Researcher: The target is a thioesterase domain-containing protein from Hydrocarboniphaga, possibly just one domain of it.

Target sequence: MRSDQLLALLEAVGSYFANIESGFEYPMRMLEVKLTVPLAIESLRGSFKIEAKSLSSGTQDVYVEMQLKDRLGYVYASAVARLIKPGTYRPRSLRRH

Starting minibinder sequence: PDFKLKIILELDGDKAKMRIEAKRGGKEQIYTFEVYKDDDDDDDDYKKLKKKAKDAWKNLNKNPGFLELIAKILSAAYQIAKNL

The two are predicted to dock like this:
């Protein structure tokens, strides 16, 4: 299994989590992602789940924890993403819409 | 904060199925998307995902980027299943 494919998947989920949580009021930008792949996996064919939750939420950033698990709860990959709001204000273009 | 998101993926060589469970304050929303492999039209898969997301997320989708994020998640998961 290639780690860049796992990163792309978890990055998309992290972005989705943060933007839904904020109601798309402002674009959240990903500053960093730390990916952990404990053991090699041969395939993601079958049933898997990704669980995402907020680890912390400040005035300017959100930390999102994600875990990729099989049906038995075995963790194939985990990630912590840090996303930021654009400064301390909302962009004017978002307000006009 | 009590927002939690669970995404369940069923991946095989012919299809990708995605169930999204979003929880906030004890309320839960569940959406299911299903895409079949189509070698001759990648735009058709995107249009199907967009339509299903719009139908499932009627009043939630007030931002044009929402549907693309759902399609991006499903596409990334499907590519992982194809490439092993």
């Amino acid at each position: 299994m290639r780690s860049d494919q796992l990163l792309a998947l978890l990055e998309a989920v992290g972005s989705y989590f943060a933007n839904i949580e904020s109601g798309f009021e402002y674009p959240m930008r990903m500053l960093e992602v730390k990916l952990t792949v404990p053991l090699a996996i041969e395939s993601l064919r079958g049933s898997f789940k990704i669980e995402a939750k907020s680890l912390s939420s400040g005035t300017q950033d959100v930390y999102v924890e994600m875990q990729l698990k099989d049906r038995l709860g075995y963790v194939y990959a985990s990630a912590v993403a840090r996303l930021i709001k654009p400064g301390t204000y909302r962009p004017r273009s978002l307000r006009r819409h | 904060p009590d927002f939690k998101l669970k995404i369940i993926l069923e991946l095989d060589g012919d299809k990708a199925k995605m169930r999204i469970e979003a929880k906030r304050g004890g309320k839960e929303q569940i959406y299911t998307f299903e895409v079949y492999k189509d070698d001759d039209d990648d735009d058709d898969d995107y249009k199907k995902l967009k339509k299903k997301a719009k139908d499932a997320w009627k009043n939630l989708n007030k931002n044009p980027g929402f549907l693309e994020l759902i399609a991006k998640i499903l596409s990334a998961a499907y590519q992982i299943a194809k490439n092993l």

Modeller: All structures and binding effects here are predicted by computation, not measured.

Researcher: Is binding diminished in the binder's Glu10→Asp/Lys72→Val mutant?

Modeller: No, it is predicted to be undiminished, and the starting design remains the parent. In the binder's first strand, Asp10 rests against target Ser47 as the glutamate does. In its second helix, residue 72 only grazes target Ala12 either way.

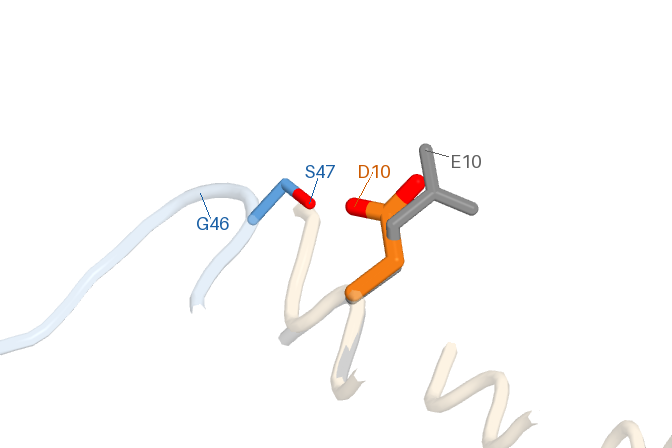
Glu10→Asp beside target Gly46 and Ser47, with the old side chain gray, the new one orange and target residues blue. Here and below, any dashes link polar atoms that lie close in one sampled model; only those that persist from model to model count as bonds in the text.

Researcher: Might Phe3→Leu be expected to bind more poorly?

Modeller: No, it should bind better, and it becomes the parent. Both side chains at this loop position lie against target Phe17, Ile20 and Glu21. Unchanged contacts don't explain the gain, though the smaller, flexible leucine may fit more comfortably.

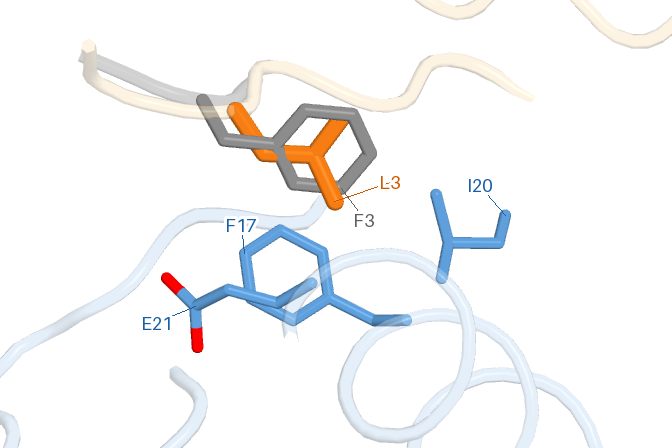
Phe3→Leu with target Phe17, Ile20 and Glu21.

Researcher: How would you describe the impact of Leu69→Arg/Ala76→Gly?

Modeller: Negative, most likely, with no reliable binding arrangement predicted. In the parent's second helix, Leu69 covers target Ser15, Tyr16, Asn19 and Phe24, while Ala76 meets target Leu9. Arginine may be too long, or glycine may loosen the helix; their effects can't be separated.

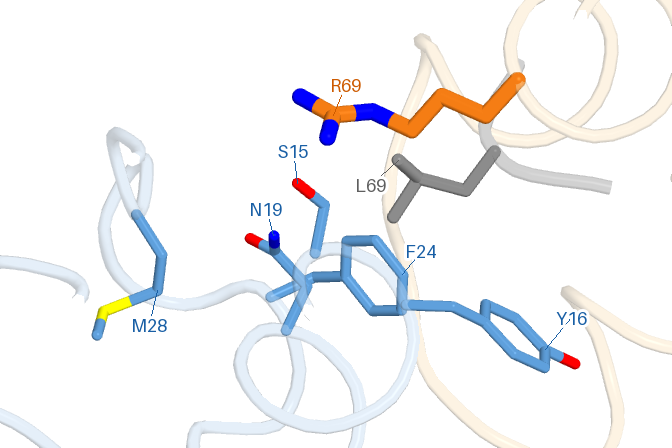
Leu69→Arg laid onto the parent's pose, with target Ser15, Tyr16, Asn19, Phe24 and Met28.

Researcher: Does Ile20→Lys/Phe66→Leu compromise binding relative to the parent?

Modeller: Yes, it is predicted to, and the docking becomes uncertain. The parent's Ile20, in the second strand, and Phe66, in the second helix, both press on target Tyr16, with Phe66 also reaching target Phe24. Adding a charge and removing a ring plausibly spoil this hydrophobic cluster.

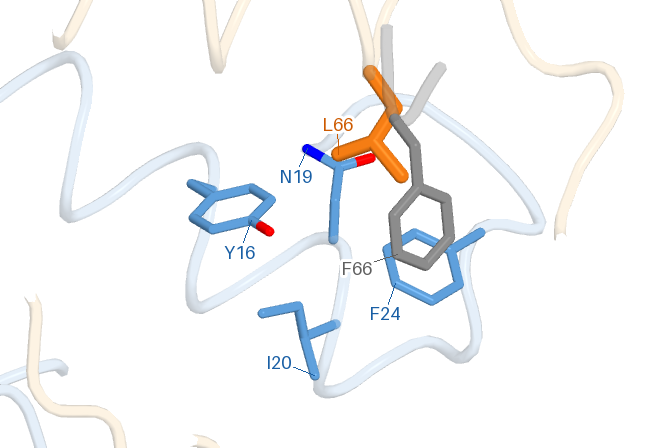
Phe66→Leu with target Tyr16, Asn19, Ile20 and Phe24.

Researcher: Should Leu9→Phe/Asn63→Pro be considered a downgrade?

Modeller: No, it is a large predicted upgrade and the new parent. Binder residue 9, in the first strand, keeps its backbone hydrogen bond to target Phe48 and its contact with target Leu9, while the ring adds packing against target Phe48 and Ile50. Pro63 touches target Phe24 as asparagine does, and may stiffen its loop. Either could contribute.

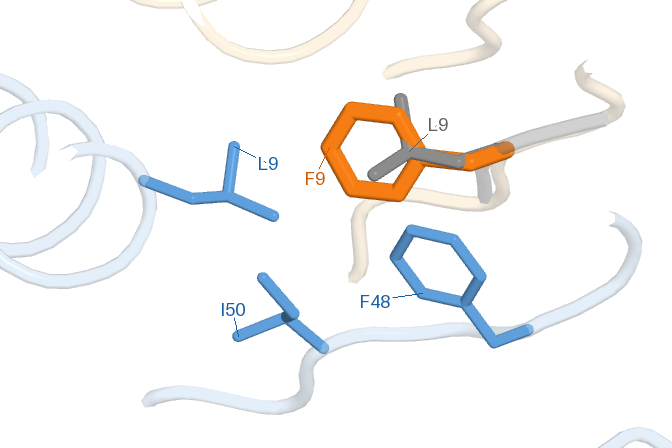
Leu9→Phe with target Leu9, Phe48 and Ile50.

Researcher: Would Phe66→Ile/Ile73→Phe bind better or worse than the parent?

Modeller: Far worse, by the prediction. Ile66 keeps target Tyr16 but loses Phe24. Further along the helix, Phe73 meets the same target residues as isoleucine: Ala12, Val13 and Tyr16. Binder Phe9 and Leu69 also lose contacts, suggesting that redistributing bulk disturbs the wider fit.

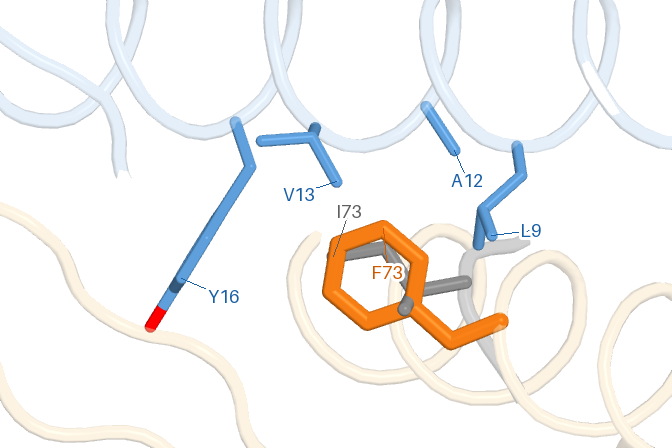
Ile73→Phe with target Leu9, Ala12, Val13 and Tyr16.

Researcher: Is binding diminished with Leu3→Ala/Ile8→Thr?

Modeller: No, it is predicted to hold steady, so the parent stays. Ala3 loses target Ile20 but keeps Phe17 and Glu21, adding a hydrogen bond from its backbone to the latter. Binder Leu5 and Arg24 pick up target Ile20, perhaps compensating. Strand residue 8 hardly touches the target in either form.

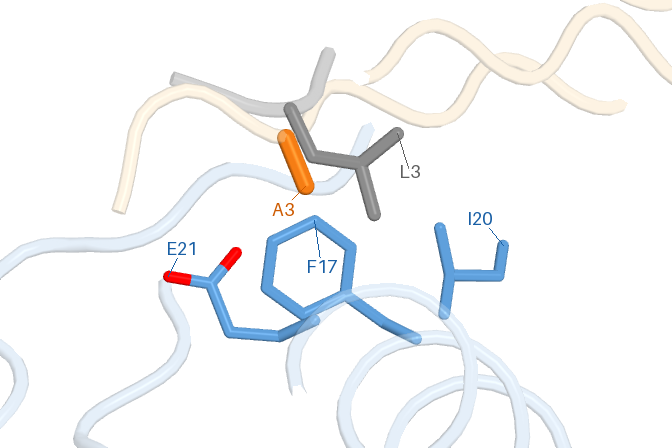
Leu3→Ala with target Phe17, Ile20 and Glu21.

Researcher: Might Glu10→Asp/Leu69→Asp be expected to bind more poorly?

Modeller: No, it should bind better, and both mutations carry forward. Asp10 hydrogen-bonds to target Ser47, which the parent's glutamate only brushes. Asp69 gives up target Ser15 and Phe24, keeps Tyr16 and hydrogen-bonds to Asn19. Short polar side chains seem to suit these polar partners, though neither mutation is isolated.

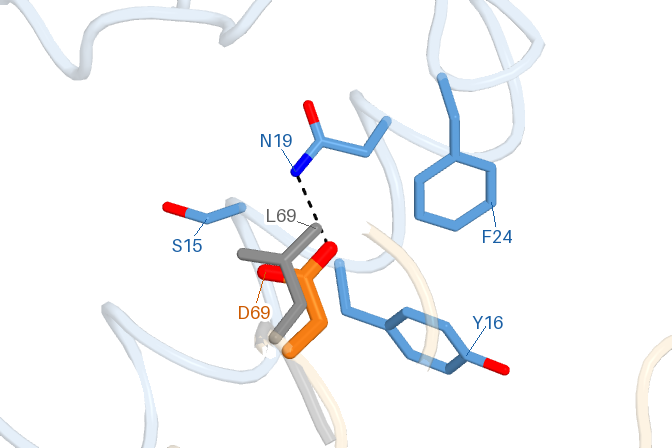
Leu69→Asp with target Ser15, Tyr16, Asn19 and Phe24.

Researcher: How would you describe the impact of Gly65→Lys?

Modeller: Negligible, most likely, and it isn't kept. Glycine, early in the second helix, scarcely reaches target Phe24. Lysine only skims that residue and target Pro27, apparently gaining no useful grip.

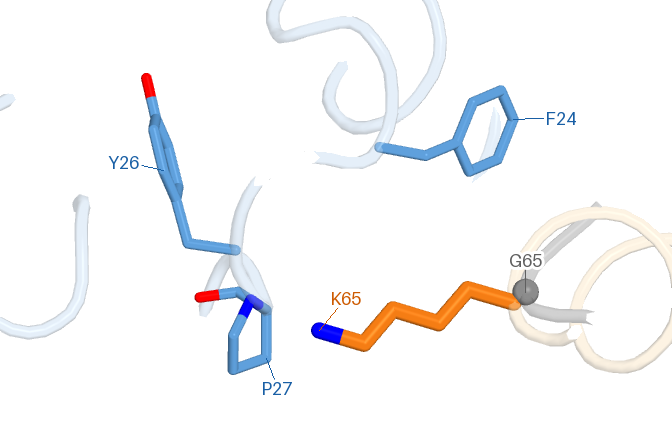
Gly65→Lys with target Phe24, Tyr26 and Pro27.

Researcher: Does Ala77→Asp compromise binding?

Modeller: Yes, severely, in the prediction. This helix alanine lightly touches target Leu9, whereas aspartate finds no stable partner. The binder shifts, and its Leu11 loses target Gly46 and Phe48, including a backbone hydrogen bond. A charge is probably costly so near this hydrophobic surface.

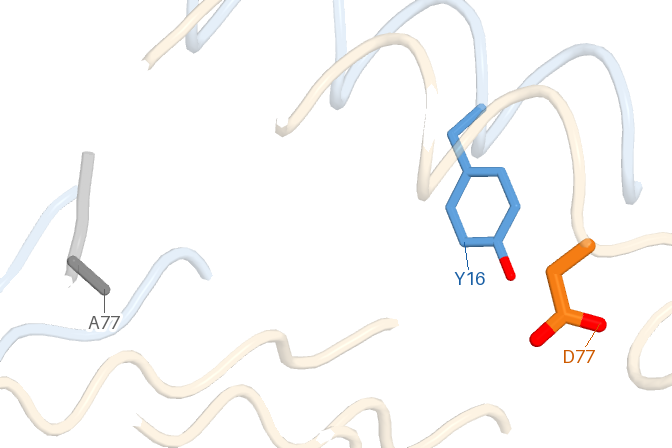
Ala77→Asp, with the old binder laid onto the new pose and target Tyr16 drawn.

Researcher: Should Ile73→Trp/Ile80→Trp be considered a downgrade?

Modeller: Yes, a large predicted downgrade. In the parent's helix, Ile73 meets target Ala12, Val13 and Tyr16, and Ile80 meets target Met1, Gln5 and Leu9. Neither tryptophan holds a lasting contact, and the binder moves, pulling its Phe66 off target Tyr16. The rings are probably too bulky, at least together.

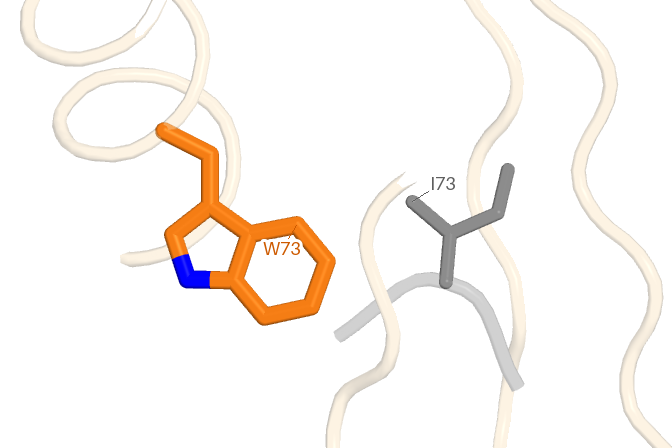
Ile73→Trp, with the old binder laid onto the new pose and no target residue near enough to draw.

Researcher: Would Leu11→Phe/Lys72→Asn bind better or worse than the parent?

Modeller: Better, the prediction says, so it becomes the parent. Loop residue 11 keeps target Phe48, now as an aromatic partner, but loses its backbone hydrogen bond to target Gly46. Residue 72 remains marginal. Elsewhere, binder Asp10 loses its hydrogen bond, while binder Leu3 gains a backbone bond to target Ser54. These trades leave the cause unclear.

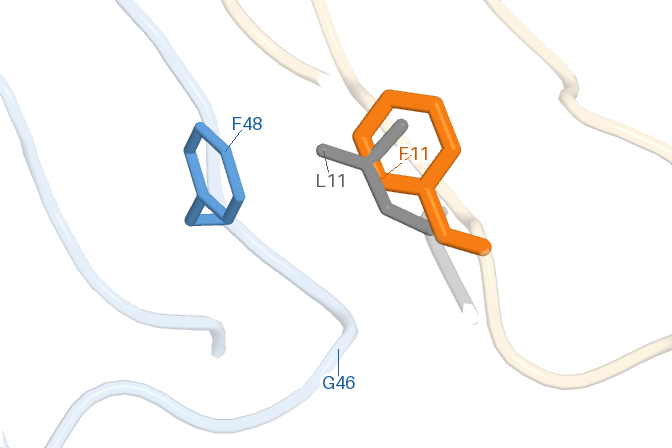
Leu11→Phe with target Gly46 and Phe48.

Researcher: Is binding diminished in the Ile7→Val mutant?

Modeller: Yes, it is predicted to be diminished. Valine preserves the first strand's backbone hydrogen bond to target Ile50 but no longer reaches target Val13. Binder Leu3's bond to target Ser54 and binder Ala77's packing also disappear. Isoleucine's extra carbon seems to help seat the binder.

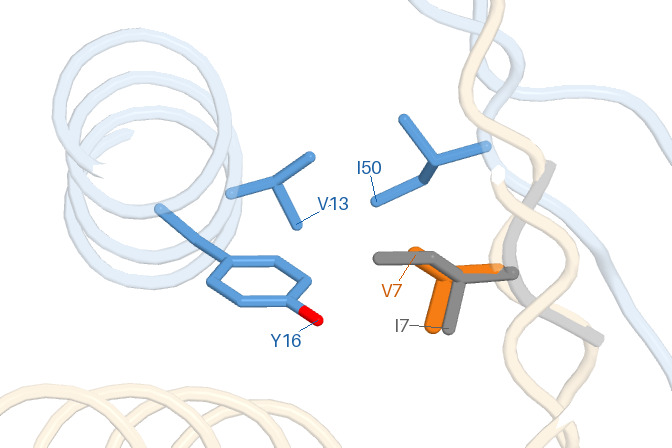
Ile7→Val with target Val13, Tyr16 and Ile50.

Researcher: Might Phe9→Ala be expected to bind more poorly?

Modeller: Yes, much poorer binding is expected. Alanine retains the backbone bond and some contact with target Phe48 but loses target Ile50, and binder Ile20 slips off target Tyr16. This single mutation suggests that the ring fills an important hydrophobic space.

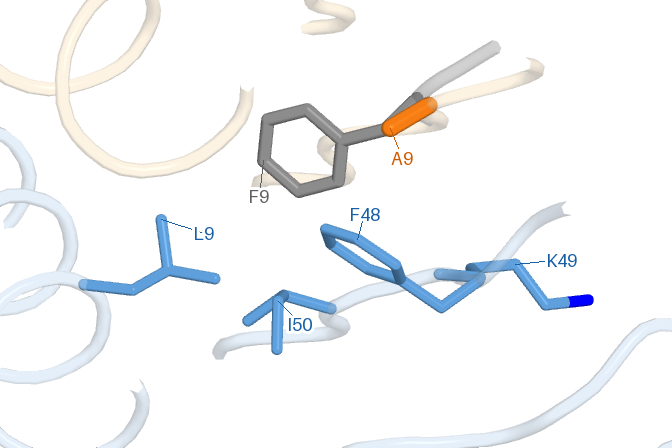
Phe9→Ala with target Leu9, Phe48, Lys49 and Ile50.

Researcher: How would you describe the impact of Ile7→Glu?

Modeller: Strongly negative, most likely. Like isoleucine, glutamate touches target Val13 and keeps the backbone bond to target Ile50, though binder Leu3 loses its bond to target Ser54. Reach alone seems insufficient: a carboxylate here probably sheds water without finding a compensating partner.

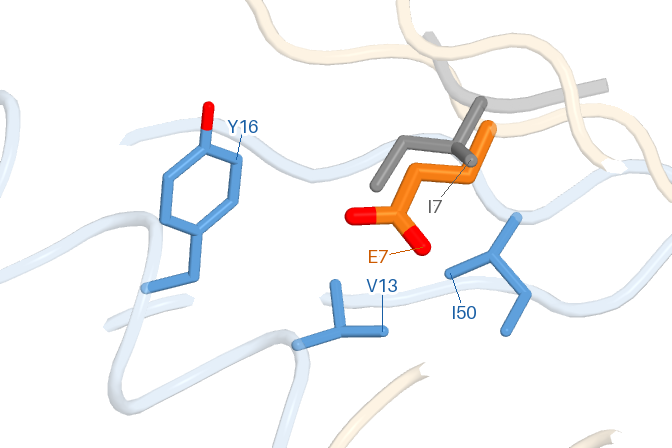
Ile7→Glu with target Val13, Tyr16 and Ile50.

Researcher: Does Leu3→Tyr/Ile7→Arg compromise binding?

Modeller: Yes, the predicted loss is large, and no dependable complex emerges. Tyrosine returns a ring beside target Phe17, Ile20 and Glu21, where leucine outperforms phenylalanine. Arginine puts a charge where isoleucine meets target Val13. Both are plausible culprits.

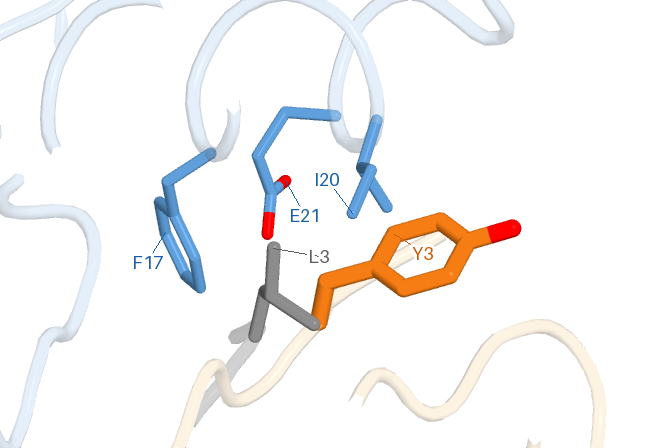
Leu3→Tyr with target Phe17, Ile20 and Glu21.

Researcher: Should Lys4→Thr/Gly65→Gln be considered a downgrade?

Modeller: No, it is a predicted upgrade, and both mutations stay. Gln65 settles against target Phe24, which glycine and lysine only graze. Residue 4 remains barely in contact with target Ala52 and Lys53, but threonine suits strands and removes a positive charge near that lysine. Either change might help.

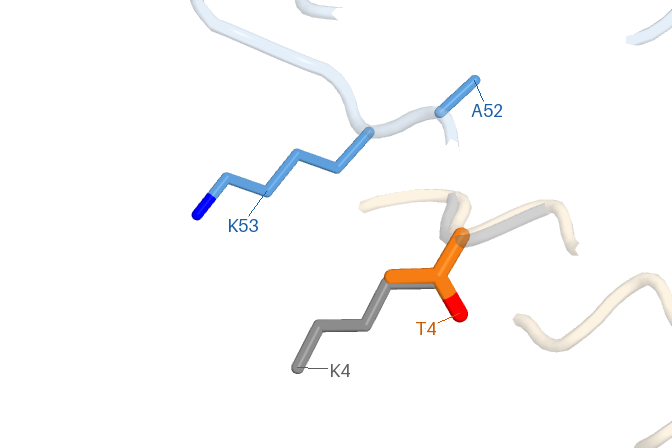
Lys4→Thr with target Ala52 and Lys53.

Researcher: Which design is best overall?

Modeller: That last mutant, predicted to bind far better than the start, with a confidently modelled interface. It carries Phe3→Leu/Lys4→Thr/Leu9→Phe/Glu10→Asp/Leu11→Phe/Asn63→Pro/Gly65→Gln/Leu69→Asp/Lys72→Asn.

Final sequence: PDLTLKIIFDFDGDKAKMRIEAKRGGKEQIYTFEVYKDDDDDDDDYKKLKKKAKDAWKNLNKPPQFLEDIANILSAAYQIAKNL

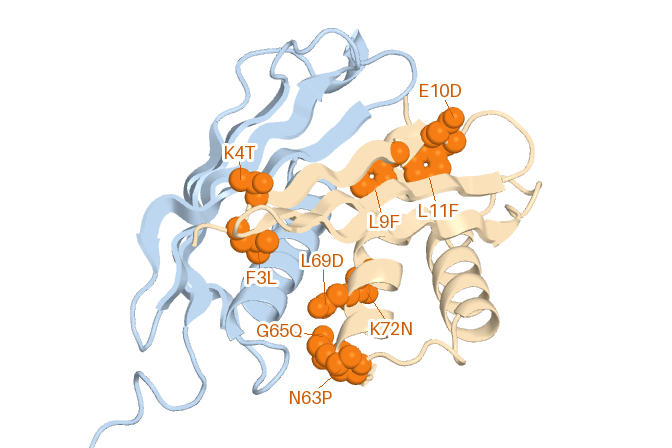
The final complex, target pale blue and binder pale orange, with side chains that differ from the start as orange spheres.

Researcher: What does this target want from a binder?

Modeller: The predictions favor a strand that pairs through its backbone with target Phe48, Ile50 and Ala52 and presents well-fitted hydrophobic side chains. On the binder, that means isoleucine at 7 and phenylalanine at 9, with Leu3 and Leu5 against target Phe17 and Ile20, and Phe11 against target Phe48.

They also favor keeping binder Ile20, Phe66, Ile70 and Ile73 around target Tyr16, and Ala76, Ala77 and Ile80 against target Leu9. Polar groups fit at the margins, such as binder Asp69 beside target Asn19 and binder Gln65 on target Phe24.

They disfavor charge at binder positions 7 and 77, and smaller side chains at 7 or 9. Large rings at 73 and 80 and replacements for Phe66 also look risky, though that evidence comes only from paired mutations.